# Reading a nanobody interface on 3-hydroxyacyl-ACP dehydratase

The target was a bacterial 3-hydroxyacyl-ACP dehydratase, an enzyme of fatty acid synthesis. The site spanned several strands, the end of a helix and neighboring loops.

Target sequence: MRLTNGLFIIESIQDTEGGFEAVLRTNPEHPIYKAHFPGSPITPGVCIIQAAGELLEKILNRKLYLKTVKNVKFLSVIIPEEGKKIRYSFSNIAEDENGVKTQVVVSDDSTVYAKISLIFSNERL

Starting nanobody (VHH): QVQLQESGGGLVQAGGSLRLSCAASGSLSGFARWTWYRQAPGKQREWVATMSSSGSTKYASSVEGRFTLSRDNAKNTVYLQMNSLKPEDTAVYYCNLFLNIEHYWGQGTQVTVSS

Backbone model:
């Protein structure tokens, strides 16, 4: 399990129209939460973005380098909890031999946590 | 445990056609994404074509219009129809299946296009 060094664990992936959706389990035991923040664990926004890139790398079997973060909105904090699941919904995926761009919504059944547009390159910048 | 077997490679003259097959020998329940890659000697592995779990296809610009990806779900097999072959299509072609959360690879099949 490689999403942000064990911050999230991939449970399942399924097709959606125009993309795919991954269900992830949060990890309240991740060491980052001791620092971010003591007594009040909150998932860092940069980790939310990094996990999206790692998901794409795994599913597409390509090394990807983040080129652009567009229109990022963090709408609610992700508080890790035992058994808690979140969804990464990827849509409008445009992939070719040079890179990938996509829109990502991070949510669960009741909450939208983030909406992000991402552009990746296959080559290091 | 899924095992992939590629077939259909060989030697063909420029302008010719080949059809590659990739058959899975296991249960294919869930999210399944099929991808063809190729690697020519001395070059990096190159993405060729992808079929999403829903059956949508995408192609590298170098092969679009010449290659067609299709599948037969009853046989757990995908096909890469390669038309109008060029010497630069010469490579080992690899099939990849991403099933649920794991990647499975074939051993590769050689395609050689002579001028």
């Amino acid at each position: 399990m490689r999403l942000t060094n064990g911050l999230f664990i991939i449970e399942s992936i399924q097709d959606t129209e125009g993309g795919f959706e991954a269900v992830l389990r949060t990890n309240p035991e991740h060491p980052i939460y001791k620092a971010h923040f003591p007594g009040s664990p909150i998932t860092p926004g940069v980790c939310i973005i990094q996990a999206a890139g790692e998901l794409l790398e795994k599913i597409l079997n390509r090394k990807l380098y983040l080129k652009t973060v567009k229109n990022v909105k963090f709408l609610s904090v992700i508080i890790p909890e035992e058994g808690k699941k979140i969804r990464y919904s990827f849509s409008n995926i445009a992939e070719d031999e040079n890179g990938v761009k996509t829109q990502v919504v991070v949510s669960d059944d009741s909450t939208v946590y983030a909406k992000i547009s991402l552009i990746f390159s296959n080559e290091r910048l | 445990q899924v095992q992939l077997q590629e077939s259909g490679g060989g030697l063909v003259q420029a302008g010719g056609s080949l059809r590659l097959s990739c058959a899975a020998s296991g249960s294919l329940s869930g999210f399944a994404r099929w991808t063809w890659y190729r690697q020519a000697p001395g070059k990096q592995r190159e993405w060729v074509a992808t079929m999403s779990s829903s059956g949508s296809t995408k192609y590298a610009s170098s092969v679009e219009g010449r290659f067609t990806l299709s599948r037969d779900n009853a046989k757990n097999t995908v096909y890469l129809q390669m038309n109008s072959l060029k010497p630069e299509d010469t490579a080992v072609y690899y099939c990849n299946l991403f099933l649920n959360i794991e990647h499975y690879w074939g051993q590769g099949t050689q395609v050689t296009v002579s001028s």

Residues were numbered sequentially along each chain, without an antibody numbering scheme. Nothing was measured: all structures were predictions, and effects on binding were computed from them. Each variant was made from, and compared with, the best design so far, called the baseline. Every edit was in the binder.

## R33W/S54R

In the binder, Arg33 of CDR1 formed a salt bridge with target Glu95, and the backbone of Ser54 in CDR2 hydrogen-bonded to target Asp15. With both replaced, computed binding went down. The variant could not be placed reliably. Losing the salt bridge was a plausible cause, though the edits were not separated.

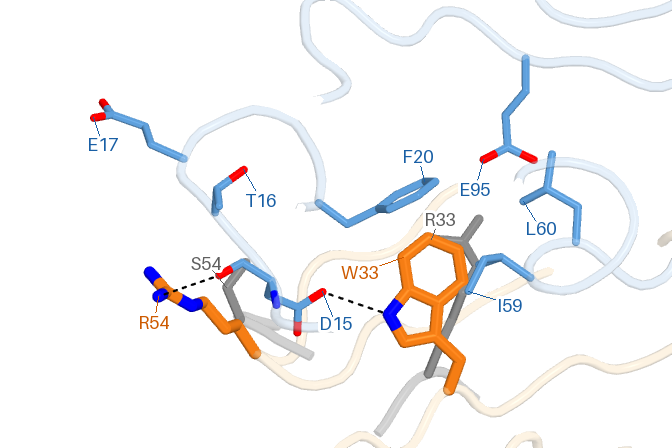
R33W/S54R near target Asp15 and Glu95, with old side chains gray, new ones orange and target residues blue. Each close-up shows one of several predicted models, with close polar atoms joined by dashes; the description keeps to bonds found in a majority of the models.

## S53L/F98I

Ser53 in CDR2 hydrogen-bonded to target Asp15, while Phe98 in CDR3 lay against target Ile13, Lys58 and Ile59. The pair of edits was predicted to diminish binding. The pose was uncertain, and losing either the hydroxyl or the ring could have been responsible.

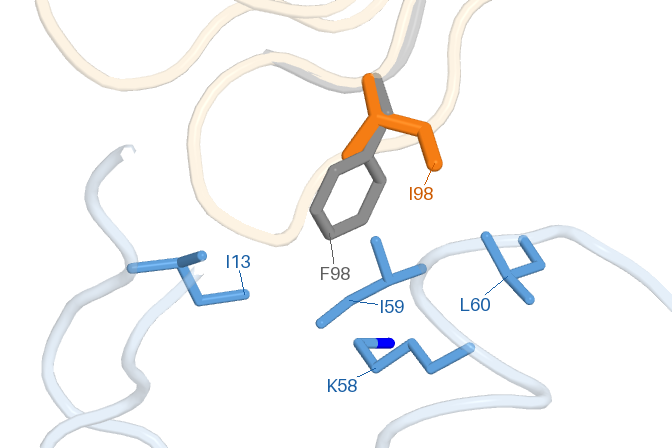
F98I, laid onto the earlier design's pose, with target Ile13, Lys58 and Ile59.

## Y59W

The binder's Tyr59, in CDR2, had no lasting contact with the target. Tryptophan left computed binding essentially unchanged, and the baseline stayed. The larger ring found no steady partner either, which probably explained the indifference.

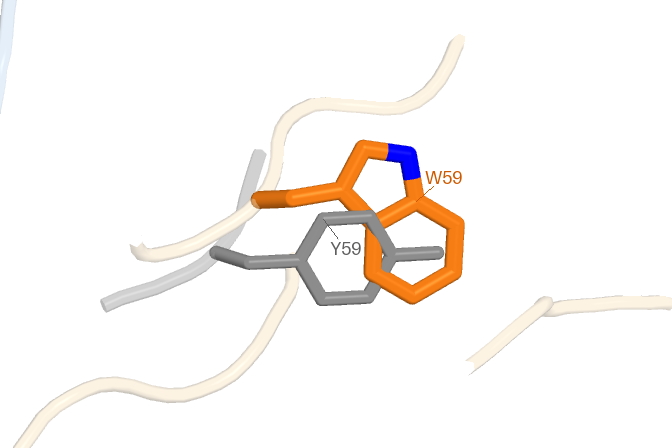
Y59W, with no target residue close enough to draw.

## S53D

Ser53 bonded to target Asp15 through both backbone and side chain. Aspartate here was predicted to destabilize the complex. No dependable pose emerged; replacing a hydrogen-bond donor with a carboxylate probably set two negative charges against each other.

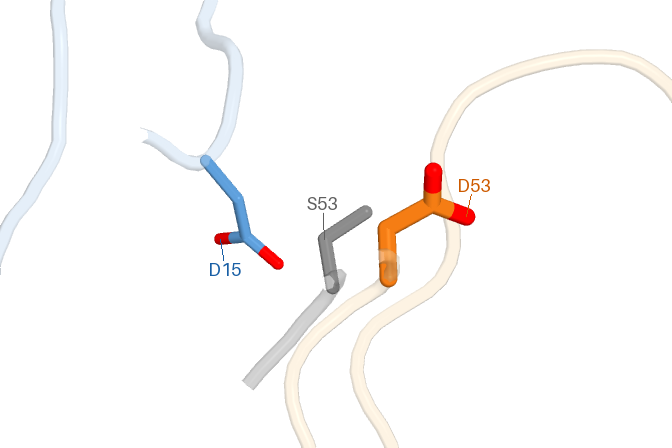
S53D beside target Asp15.

## F31W/S53A

Phe31 in CDR1 nestled among target Ile13, Gln14, Asp15, Phe20 and Ile59, and Ser53 bonded to Asp15. Computed binding fell when both changed. With the pose in doubt, crowding by tryptophan and loss of the serine hydroxyl were both possible explanations.

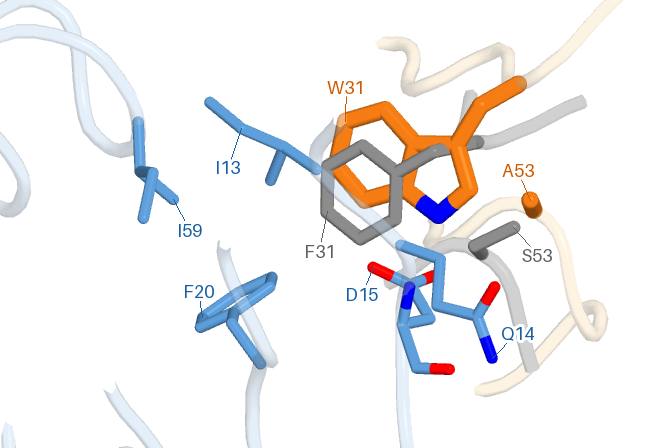
F31W/S53A with target Ile13, Asp15, Phe20 and Ile59.

## S54I/H103Y

Ser54 made its backbone bond to target Asp15. His103 in CDR3 hydrogen-bonded to the backbone of target Lys58 and rested against Asn61. These edits were predicted to diminish binding. The placement was unreliable; tyrosine may have been too long to preserve the histidine's bond, but isoleucine could also have contributed.

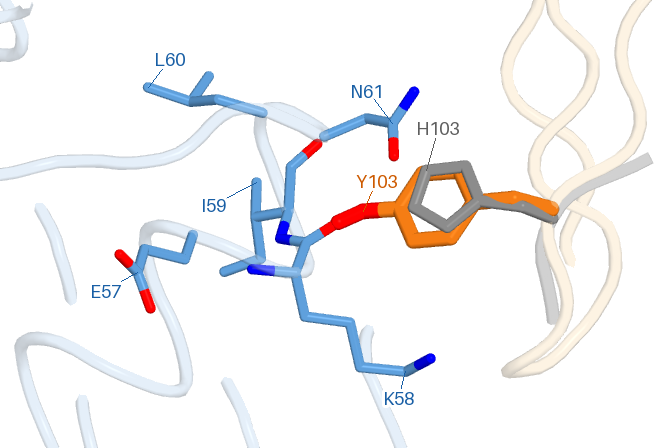
H103Y with target Lys58 and Asn61.

## R33K/I101W

Arg33 paired with target Glu95, while Ile101 in CDR3 grazed target Ile10, Ile13 and Lys58. Computed binding went down, and no convincing pose was found. Lysine kept the charge but lacked arginine's reach and forked hydrogen-bonding group, while tryptophan added bulk; either might have mattered.

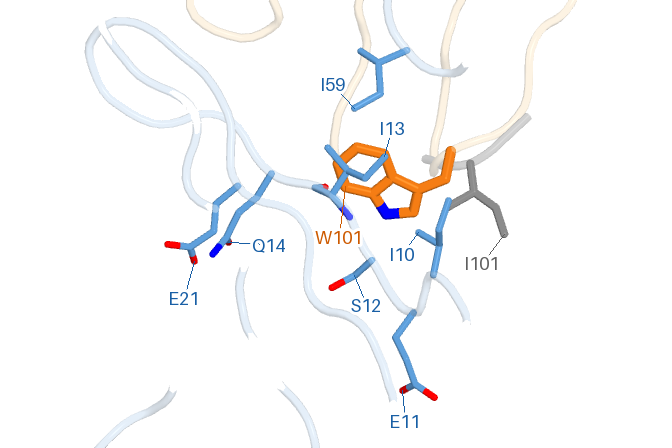
I101W, laid onto the earlier design's pose, with target Ile10, Ile13 and Ile59.

## F31L

Phe31 filled the largely hydrophobic patch around target Ile13, Phe20 and Ile59. Leucine alone was predicted to destabilize the complex. Its contacts could not be established, but a smaller, branched side chain probably filled the space less well than the flat ring.

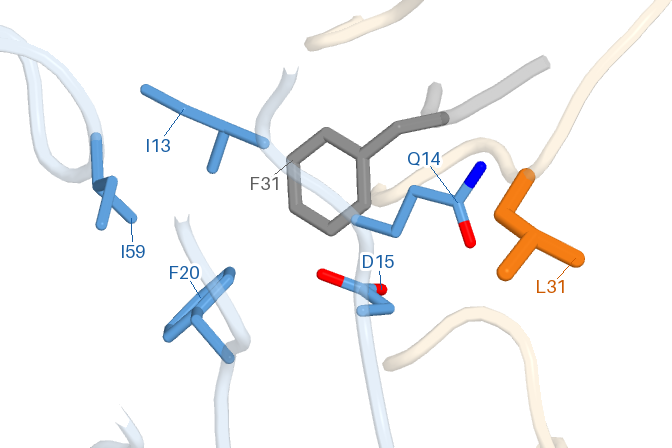
F31L with target Ile13, Phe20 and Ile59.

## N100D

Asn100 in CDR3 only brushed target Ile13. Aspartate was predicted to boost binding, and this variant became the baseline. Asp100 made the same faint contact, so the contacts did not explain the gain.

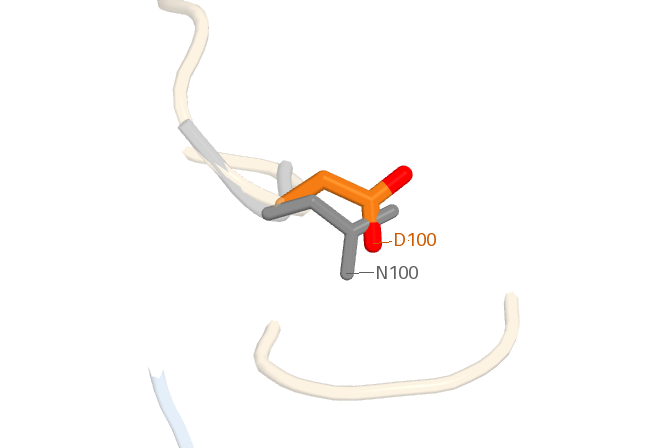
N100D, with no target residue close enough to draw.

## F31W

Phe31 still sat against target Ile13, Phe20, Ile59 and their neighbors. With tryptophan as the only edit, computed binding dropped sharply and the pose became unreliable. Together with the leucine result, this suggested a space closely matched to phenylalanine.

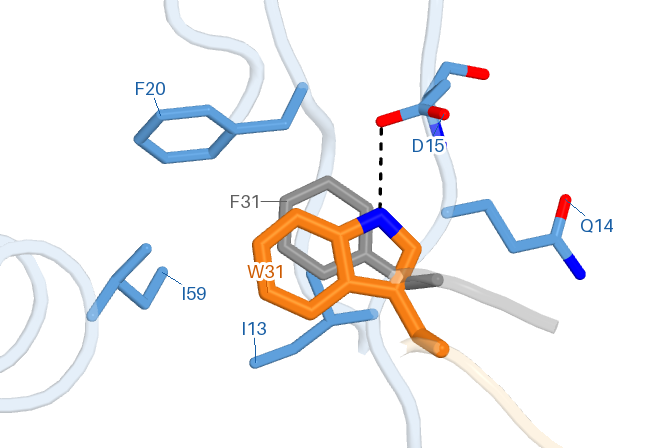
F31W with target Ile13, Phe20 and Ile59.

## K58F

The binder's own Lys58, in CDR2, leaned against target Glu95. Phenylalanine was predicted to stabilize the complex and was carried forward. The ring contacted target Ile93 as well as Glu95, probably burying more nonpolar surface.

Elsewhere, Arg33 gained contact with target Ile59. Phe31 lost touch with target Asp15, Phe98 with target Lys58, and Ile101 lost a backbone hydrogen bond to that lysine.

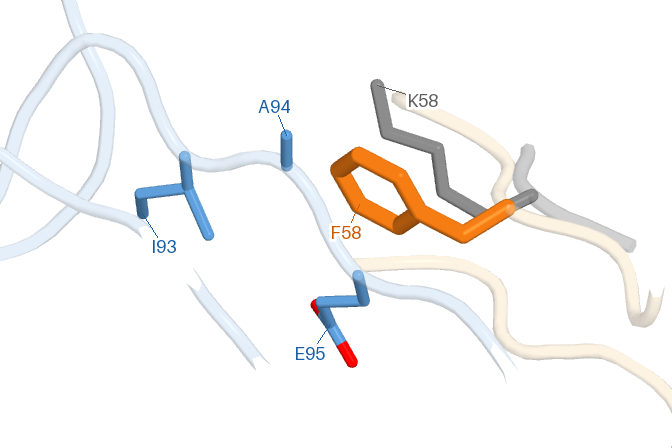
K58F with target Ile93, Ala94 and Glu95.

## Y59W/I101L

Tyr59 now skimmed target Glu97, and Ile101 lay against target Ile13. Computed binding went up, and both edits entered the baseline. Leu101 reached target Ile10 as well as Ile13, while Trp59 only grazed target Asp96 and Glu97. Leucine's hydrophobic fit seemed the likelier cause, since Y59W had earlier been neutral, but I101L was never tested alone.

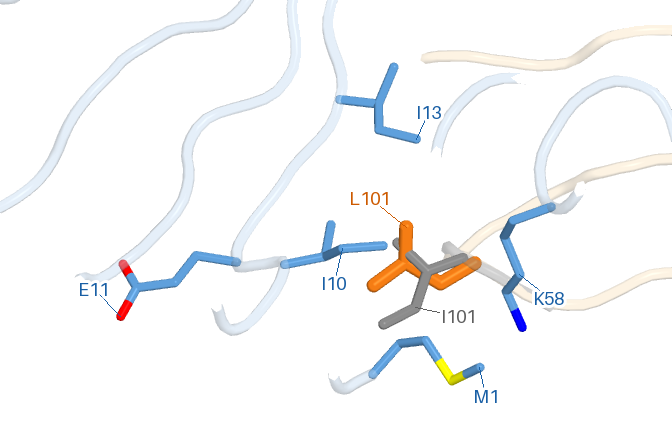
I101L with target Met1, Ile10 and Ile13.

## S54D

In this baseline, Ser54 made only slight contact with target Asp15. Aspartate was predicted to boost binding and was kept. Asp54 lightly touched target Asp15 and Gly19, contacts that offered no clear reason for the gain, especially with like charges nearby.

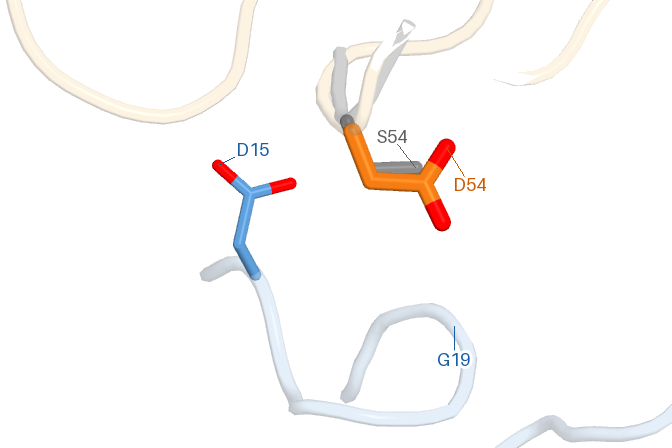
S54D with target Asp15 and Gly19.

## G30Y/L101Y

Gly30 in CDR1 had no steady target partner, whereas Leu101 lay against target Met1, Ile10 and Ile13. The two tyrosines were predicted to destabilize the complex severely. No trustworthy pose remained. A ring at 101 may have been too bulky, or replacing glycine may have strained CDR1.

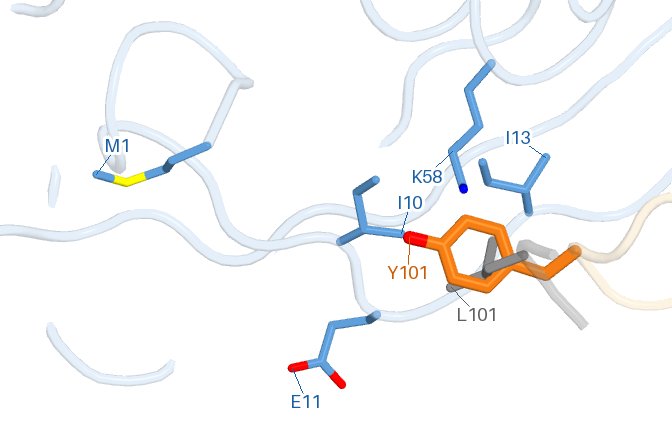
L101Y with target Met1, Ile10 and Ile13.

## T50Y

Thr50 in CDR2 just reached target Glu95. Tyrosine sent computed binding far down. The model could not settle on a placement, possibly because the ring crowded the area where Arg33 met Glu95. A light contact did not necessarily mean spare room.

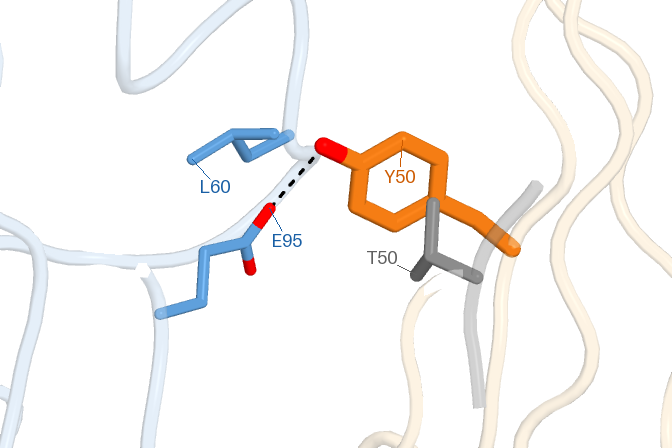
T50Y with target Leu60 and Glu95.

## S53E/F58L

Ser53 hydrogen-bonded to target Asp15, and Phe58 covered target Ile93, Ala94 and Glu95. Changing both was predicted to diminish binding greatly, leaving the pose uncertain. Glutamate may have repelled Asp15, as suspected for S53D, and leucine may have covered less surface than the ring.

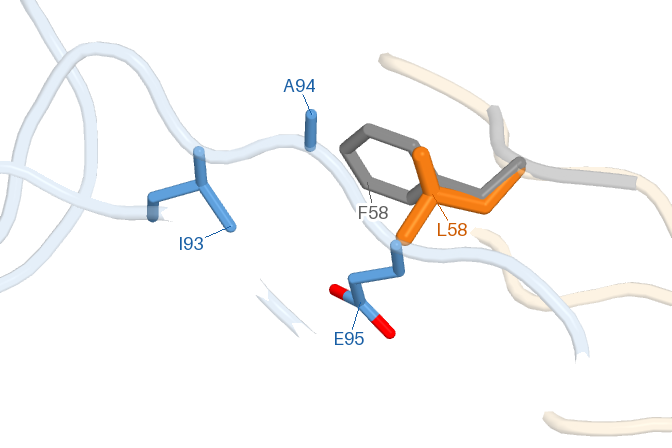
F58L, laid onto the earlier design's pose, with target Ile93, Ala94 and Glu95.

## H103N

His103 bonded to the backbone of target Lys58 and touched Asn61. With asparagine, computed binding fell steeply. Asn103 kept the Asn61 contact but lost the hydrogen bond, while framework Tyr37 gained one to the backbone of target Asn61. That apparently did not compensate, suggesting that histidine's particular reach mattered.

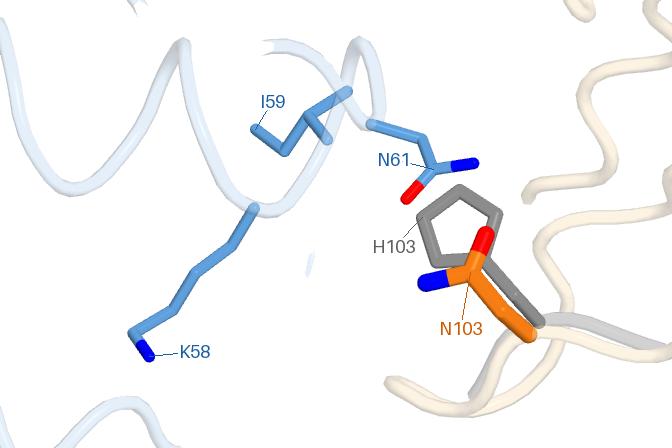
H103N with target Lys58, Ile59 and Asn61.

## L101D

Leu101 rested on the nonpolar side chains of target Met1, Ile10 and Ile13. Aspartate was predicted to destabilize the complex strongly. Although no reliable pose was obtained, the likely cost was trading hydrophobic contact for a poorly solvated charge.

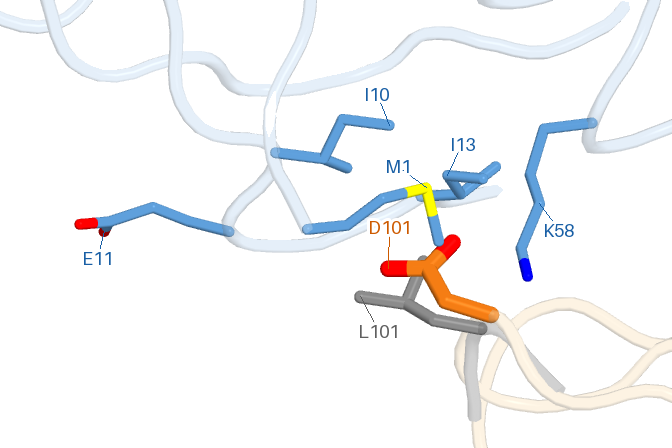
L101D, laid onto the earlier design's pose, with target Met1, Ile10 and Ile13.

## R33H/F58S

Arg33 lay along target Ile59 and Leu60 and formed its salt bridge with Glu95; Phe58 covered target Ile93 through Glu95. Computed binding went down a long way, and the placement was doubtful. Shorter, mostly neutral histidine probably could not sustain the bridge, and serine removed the ring, but their shares were unknown.

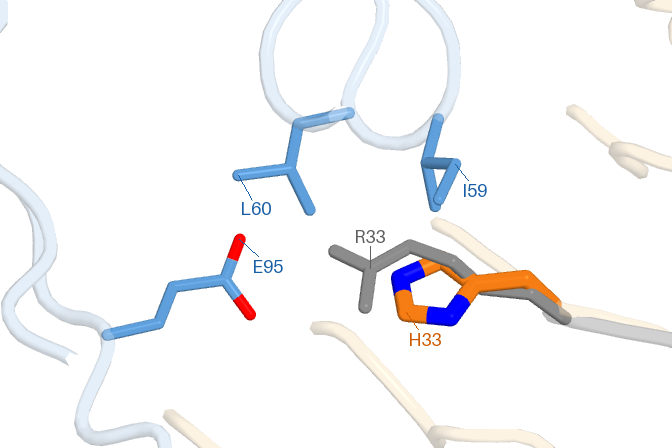
R33H with target Ile59, Leu60 and Glu95.

## The resulting design

The best design carried S54D/K58F/Y59W/N100D/I101L. Its predicted binding was far better than that of the start, and its interface was modelled with confidence.

Final sequence: QVQLQESGGGLVQAGGSLRLSCAASGSLSGFARWTWYRQAPGKQREWVATMSSDGSTFWASSVEGRFTLSRDNAKNTVYLQMNSLKPEDTAVYYCNLFLDLEHYWGQGTQVTVSS

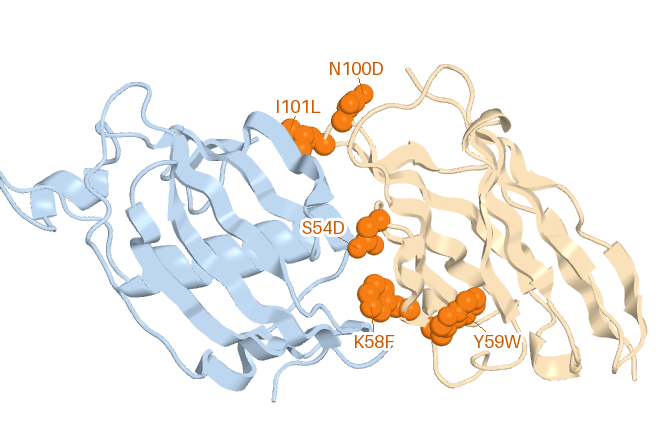
The final complex, target pale blue and binder pale orange, with side chains that differ from the start as orange spheres.

## What this target wants from a binder

The predictions favored closely fitted hydrophobic side chains: Phe31 against target Ile13, Phe20 and Ile59, Phe58 over target Ile93 through Glu95, and an aliphatic residue such as Leu101 against target Met1, Ile10 and Ile13. Phe98 also covered target Ile13 and Ile59, though it was never edited alone.

Around these, they favored keeping Ser53 as a hydrogen-bond partner for target Asp15 and His103 for the backbone of target Lys58. Arg33 supplied a long cation for target Glu95, although its replacements all came with other edits. The framework residues Tyr37, Trp47 and Ser61 contacted target Asn61, Asp96 and Glu97 but went untested. Aspartate was favored at the marginal positions 54 and 100, for unclear reasons.

The predictions argued against shrinking or enlarging Phe31, putting an acid at 53 or 101, placing a large ring at 50, and shortening His103 to asparagine.